The target is a TFIIS-type domain-containing protein from Planctomycetia.

Target sequence: MHTFRCNCGQTITIDPPSGHAGYVVWDSDVDASIDTRRAEVRGFLAALTSGQRDAWMRYFYGTETKARLNLKTDADVIEDILSKQDVYTRFCYRCDDCGRLYVQRRPRTDNFQAYRPDDD

Starting binder sequence: MDLSFLVGLEDEDFAEIFKFMLIVFEYYEEQGNLDEGQKALQDIMNQIKESGKDPVEAARKALQKYYPEYFENQ

Modelled complex:
Amino acid sequence: MHTFRCNCGQTITIDPPSGHAGYVVWDSDVDASIDTRRAEVRGFLAALTSGQRDAWMRYFYGTETKARLNLKTDADVIEDILSKQDVYTRFCYRCDDCGRLYVQRRPRTDNFQAYRPDDD
Amino acid sequence: MDLSFLVGLEDEDFAEIFKFMLIVFEYYEEQGNLDEGQKALQDIMNQIKESGKDPVEAARKALQKYYPEYFENQ
């Protein structure tokens, strides 16, 4: 998702680092978001003790090359687990021209709710 | 993938579920079917989530479904 149209007619480019994009977790989802990250960390630690680190790495990172995966320390992996957008985290972005805020209606979807600034 | 429903499990049960999950994933990956492996993992997690009170048994049944010859090699 690199470009987006605002209701005001502007095109918004969202490439990291932009300062116009972010993430939000509603209070009702916070515990579930924490729990799913904790479960992923537990899964990684279990894979280390069972000799399944390589399989776990491919499960988590998908199509990354073996060379790139071999560069990741166990601490790097835990950092990635904690920082990756989970299924409870909603992407959001802001239009610089009109000030509208767009928040995903459901995590990991293309459907956004728009909010207008309160000014007259 | 949503793993939040597993957080309350004892460490040994949790480890066994992940062990079975990764065995299935690696089985599909070795056949060059990475996308199918990811779909199988999602299906397995959904079945375990819907199983109610015995997620380890649900994981064992899912392993039997996706990799039936695994237990024949025990």

All structures and effects on binding described here come from computational prediction, not from laboratory measurement.

## Design 1: F14L and F25K

With F14L and F25K in the binder's first helix, predicted affinity falls sharply, and the model finds no reliable binding position. In the starting baseline, F14 rests against target A39, R42 and G43, and F25 against target R58 and Y59. Lysine puts a charge beside the positive R58, a plausible cost, although the two effects cannot be separated.

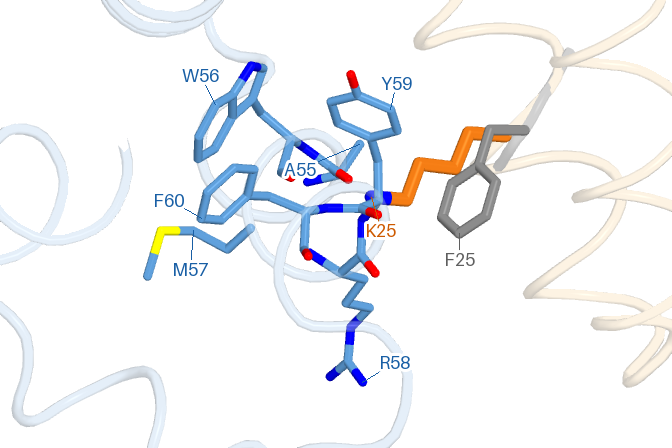
F25K overlaid on the baseline pose near target R58 and Y59, with the old side chain gray, the new one orange and target residues blue. Here and below, any dashes link polar atoms that lie close in one sampled model; the text follows the consensus of the predictions, so the two can differ.

## Design 2: D2R and E29H

D2R and E29H are predicted to weaken binding, leaving the binder's placement uncertain. D2, in the N-terminal loop, lies against target V87 and Y88 and hydrogen-bonds to Y88, while E29 in the first helix forms a salt bridge with target R58. Both replacements remove a negative charge, and histidine cannot reproduce that salt bridge.

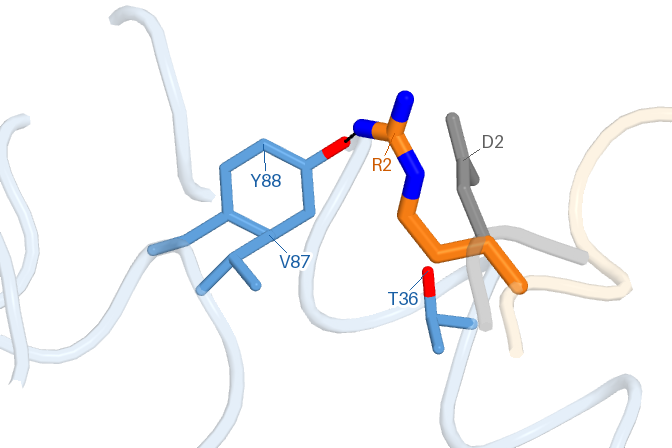
D2R with target T36, V87 and Y88.

## Design 3: L34V and Q38S

Two second-helix replacements, L34V and Q38S, are expected to hurt greatly, and no dependable complex emerges. L34 only grazes target G62 and T63, whereas Q38 hydrogen-bonds to the backbone of target Y59. Serine may be too short to make that bond. The baseline stays.

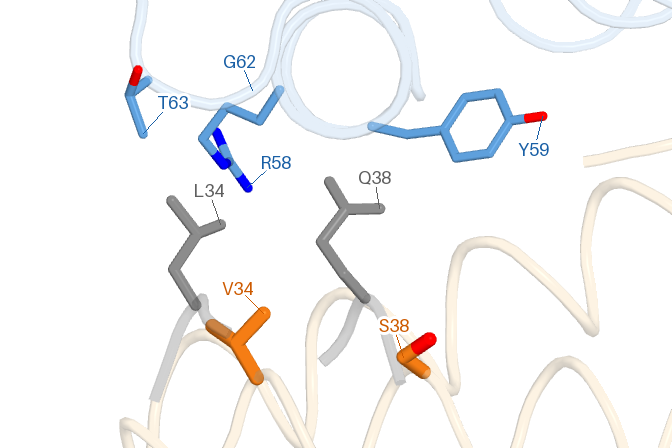
Q38S and L34V with target R58, Y59, G62 and T63.

## Design 4: D2S and D11V

Combining D2S with D11V is predicted to destabilize the complex severely, and the pose is unresolved. D11, early in the first helix, pairs with target R42 through a salt bridge that valine cannot form. Serine may also be a poor substitute for D2 beside target Y88.

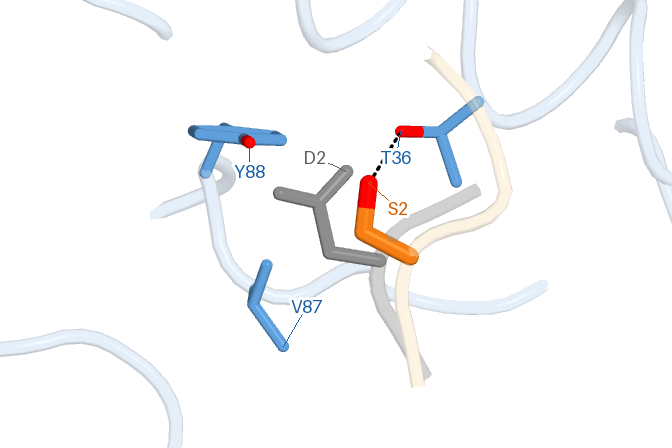
D2S with target T36, V87 and Y88.

## Design 5: S4F and E10Y

The loop replacements S4F and E10Y are predicted to be very harmful, with no trustworthy docking. S4 fits against target A32, D35 and T36 and hydrogen-bonds to Y88, while E10 merely brushes target R42. Phenylalanine lacks serine's hydroxyl and probably needs more room than this site offers.

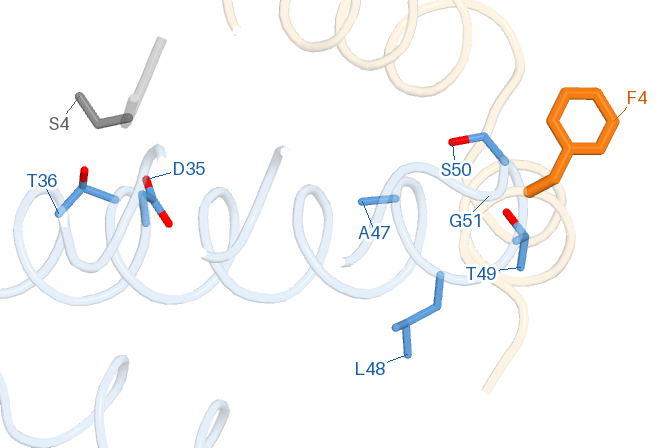
S4F overlaid on the baseline pose, with target residues including D35 and T36.

## Design 6: M1E, L3I and L22F

Predicted affinity falls steeply with M1E, L3I and L22F, and the model cannot place the binder with confidence. M1 contacts target Y59, L3 contacts target A39 and E40, and L22 in the first helix sits against target Q52, W56 and Y59. A new charge or either change in shape could disturb this packing.

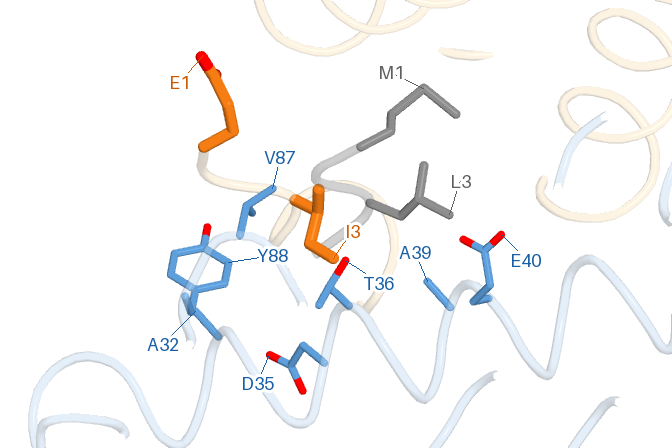
L3I and M1E overlaid on the baseline pose, with target residues including T36, A39 and E40.

## Design 7: L3K and V7S

L3K with V7S is predicted to weaken binding greatly and yields no settled pose. L3 lies on target A39 and E40, and V7 on target D35 and R38. Even beside charged residues, the loop may need nonpolar side chains, which can pack against the carbon portions of those neighbors.

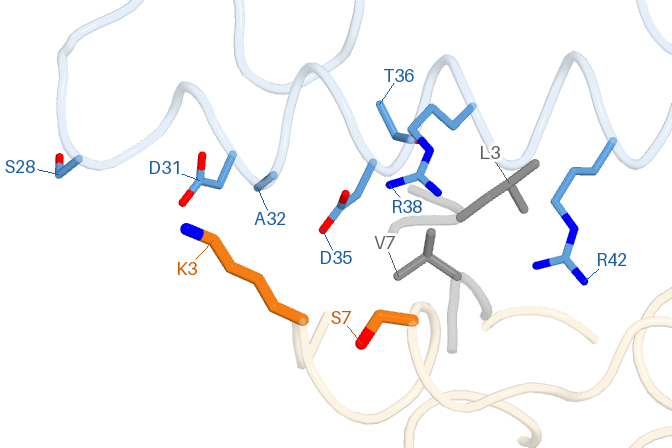
L3K and V7S overlaid on the baseline pose, with target residues including D35, T36, R38 and R42.

## Design 8: D2Y, V7A and L9K

Together, D2Y, V7A and L9K are expected to hurt badly, again without a credible pose. The backbone at both V7 and L9 hydrogen-bonds to target R42, so lysine brings a like charge near that arginine. Tyrosine also removes the carboxylate beside target Y88. No single replacement can be blamed.

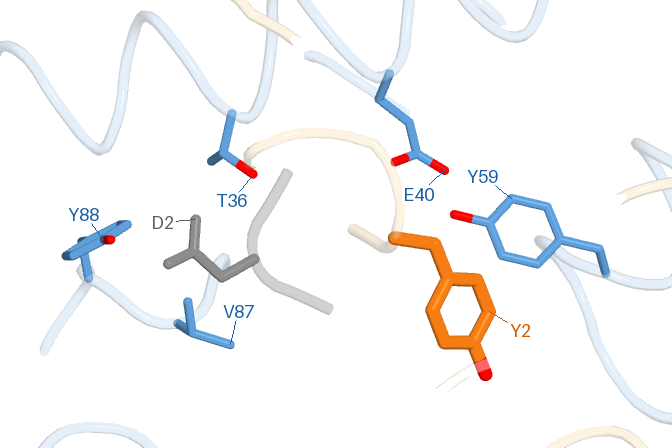
D2Y overlaid on the baseline pose, with target residues including V87 and Y88.

## Design 9: F25Y and P55K

F25Y and P55K are predicted to be strongly harmful, and the binding arrangement becomes uncertain. Tyrosine adds a hydroxyl to the ring that meets target R58 and Y59, where a polar group may fit poorly. Binder P55, in the third helix, has no lasting target contact, but replacing it could affect the fold.

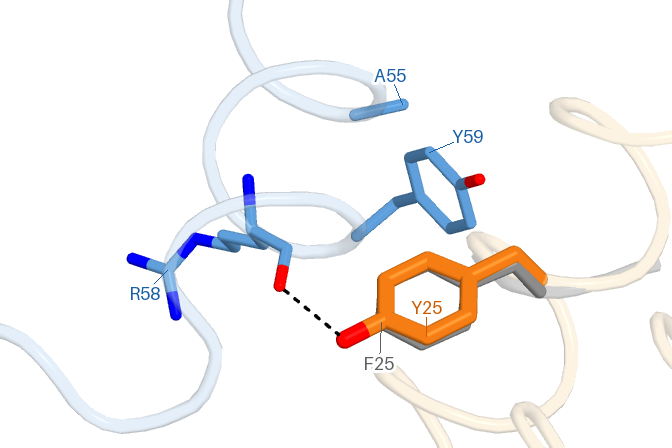
F25Y with target A55, R58 and Y59.

## Design 10: L9M, F14G and L22G

L9M, F14G and L22G leave predicted affinity essentially unchanged, so the starting baseline is retained. M9 and G14 make no persistent target contact, and G22 only skims target A55.

The binder shifts, however. D2 leaves target V87 and Y88, the backbones of M1 and D2 hydrogen-bond to target F60 and Y59 respectively, and L3 reaches target W56. These contacts may offset the losses, so the result says little about glycine in the original pose.

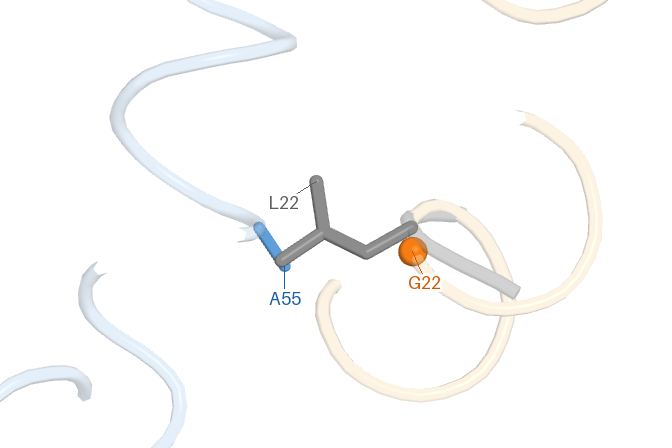
L22G near target A55, with the old binder overlaid on the new pose.

## Design 11: L3F and L34A

L3F and L34A are predicted to strengthen binding, and this design becomes the baseline. Like leucine, F3 packs against target A39 and E40 and keeps a backbone hydrogen bond to T36. A34 gives up a faint contact with target G62 and T63. The broader ring may cover the target helix better, but no new contact explains the gain.

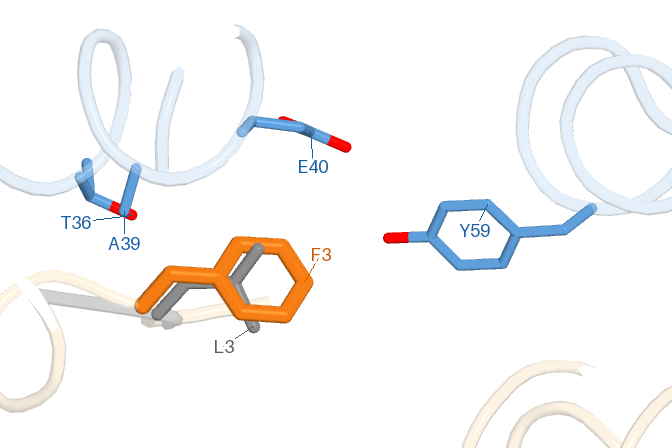
L3F with target T36, A39, E40 and Y59.

## Design 12: F14L, I23V and A34L

Predicted affinity rises with F14L, I23V and A34L, and all three are carried forward, restoring the original L34. L14 keeps contact with target R42 but loses the ring's hold on A39 and G43. V23 grazes target Q52 as isoleucine did, and L34 brushes target T63. Elsewhere, V7 gains packing on target R38, while M1 loses a backbone hydrogen bond to target T36.

These contacts do not clearly explain the improvement. F14L also appears in design 1, so its effect there may reflect F25K or the different background.

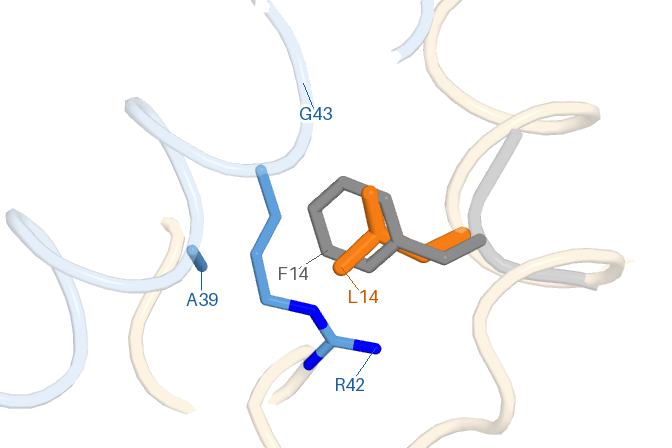
F14L with target A39, R42 and G43.

## Design 13: L14W and L22T

L14W and L22T are predicted to destabilize the complex markedly, and no convincing pose remains. Tryptophan may crowd the site beside target R42. Threonine, short and polar, seems ill suited to replace L22 against target Q52, A55, W56 and Y59.

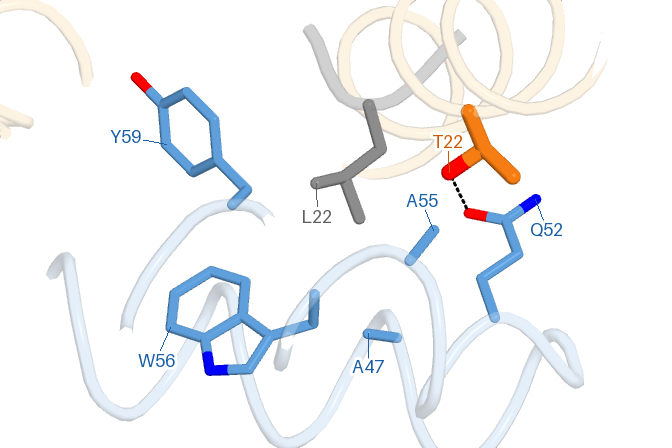
L22T with target A47, Q52, A55, W56 and Y59.

## Design 14: V7A and L41A

V7A and L41A are expected to help, and they enter the baseline. A7 loses contact with target R38 but keeps its packing on D35 and its backbone hydrogen bond to R42. A41, in the second helix, still touches target Y59.

Meanwhile F18 gains contact with target A39, L34 packs on target G62, and the K19 backbone hydrogen-bonds to target Q52. Smaller side chains may let the binder settle closer. V7A is thus acceptable here, despite the predicted loss it accompanies in design 8.

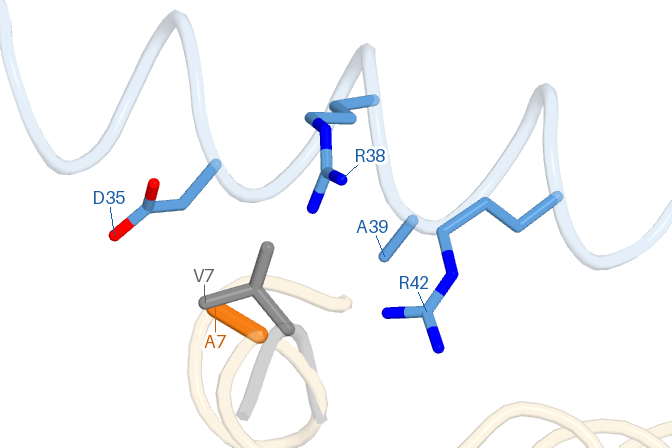
V7A with target D35, R38, A39 and R42.

## Design 15: L14A, E29A and Q64E

L14A, E29A and Q64E bring a large fall in predicted affinity. In the current baseline L14 contacts target A39 and R42, and alanine holds neither. A29 trades the salt bridge and packing with target R58 for a backbone hydrogen bond. Position 64, in the third helix, has no stable contact either way.

The A7 bond to target R42 and the L34 contact with target G62 also disappear. New packing by L6 on target A39 and Q38 on target Y59 apparently cannot compensate.

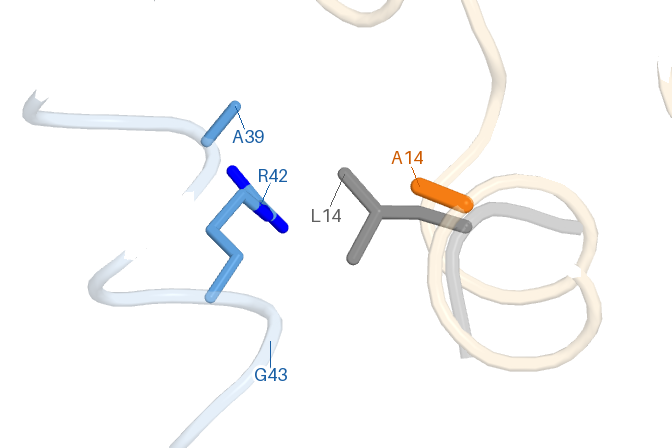
L14A with target A39, R42 and G43.

## Design 16: L9F, E26I and L34V

L9F, E26I and L34V are predicted to be harmful. F9 preserves the backbone bond to target R42. I26, in the first helix, still meets target A55 but cannot form glutamate's salt bridge with R58, a likely cost. V34 leaves target T63 and scarcely reaches G62. Although L6 gains contact with target A39, the backbone bonds from A7 to target R42 and K19 to target Q52 are lost.

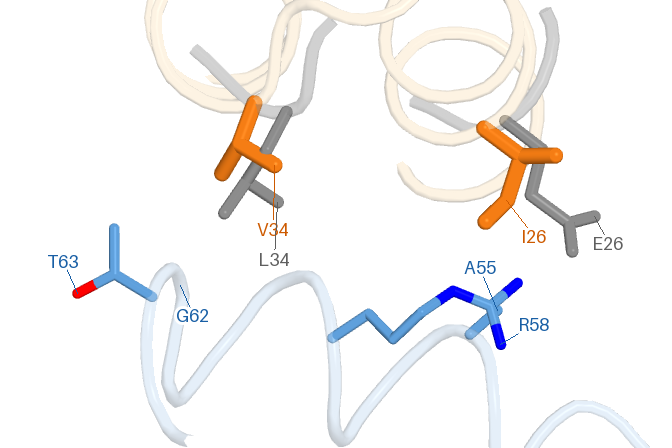
E26I and L34V with target A55, R58, G62 and T63.

## Design 17: L9I and L22F

L9I and L22F are predicted to weaken binding substantially. I9 keeps its backbone bond to target R42, and F22 retains target A55, W56 and Y59 but loses Q52. F18 leaves target A39, and the A7 and K19 backbone bonds break, despite new contacts from M1 and Q38. The larger ring may prop the helix away from the target, which would also fit design 6.

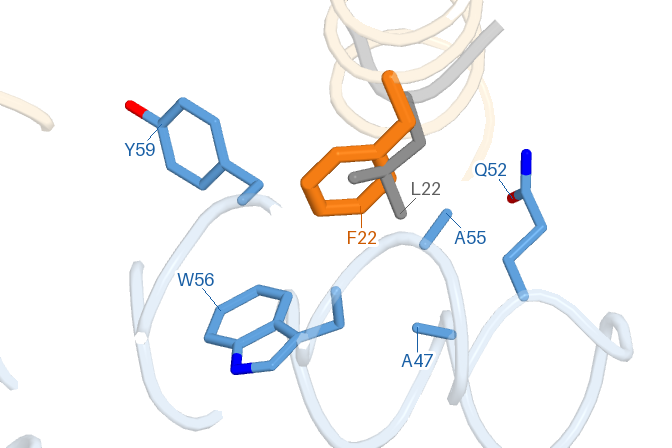
L22F with target A47, Q52, A55, W56 and Y59.

## Design 18: F18Y, F25L and L34F

With F18Y, F25L and L34F, predicted affinity drops far below the baseline. Y18 keeps target G43 but loses A39 and W56, perhaps because its hydroxyl suits this nonpolar patch poorly. L25 keeps target Y59 but loses R58, and F34 leaves target G62 and T63. Loop contacts from M1, S4 and A7 are also lost, while L6 and Q38 gain new ones.

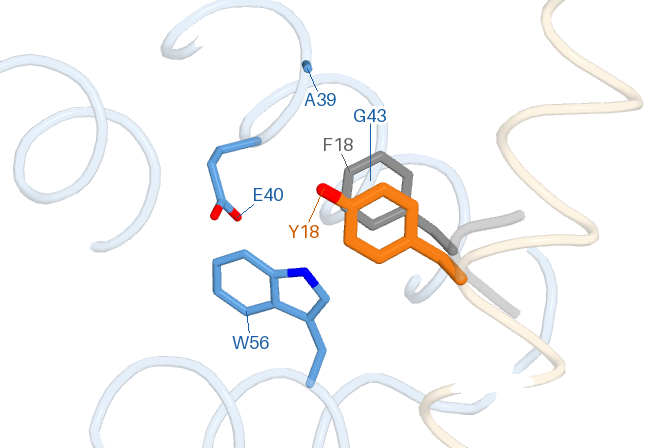
F18Y with target A39, E40, G43 and W56.

## What the target favors

Design 14 is the best overall, with a confidently modelled interface and much higher predicted affinity than the start. It carries L3F, V7A, F14L, I23V and L41A.

Final binder sequence: MDFSFLAGLEDEDLAEIFKFMLVVFEYYEEQGNLDEGQKAAQDIMNQIKESGKDPVEAARKALQKYYPEYFENQ

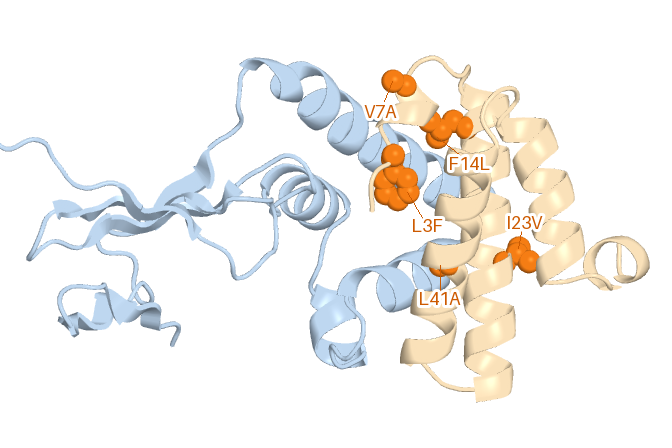
The final complex, with the target pale blue, the binder pale orange and side chains changed from the start as orange spheres.

Because the replacements come in groups, each positional preference is an inference. The predictions favor a nonpolar face on the binder's first helix: medium-sized L14 against target A39 and R42, F18 against A39, G43 and W56, L22 against Q52, A55, W56 and Y59, and F25 against R58 and Y59. Binder M1, M21 and A41 also surround target Y59, and Q38 bonds to its backbone.

Around this face, the predictions favor acidic partners for the target's arginines, with D11 meeting R42, and E26 and E29 meeting R58. In the binder's loop, they favor D2 and small, polar S4 beside target Y88, an aromatic F3 against target T36 and E40, and a compact A7 whose backbone, like that of L9, bonds to target R42.

The predictions argue against removing those acids, placing lysine near the target's arginines, adding bulk at binder positions 4, 14 or 22, or putting a hydroxyl on the rings at 18 and 25. Trimming is compatible with predicted gains at 7 and 41, but stripping 14 and 22 to glycine comes with a shifted pose and no expected benefit.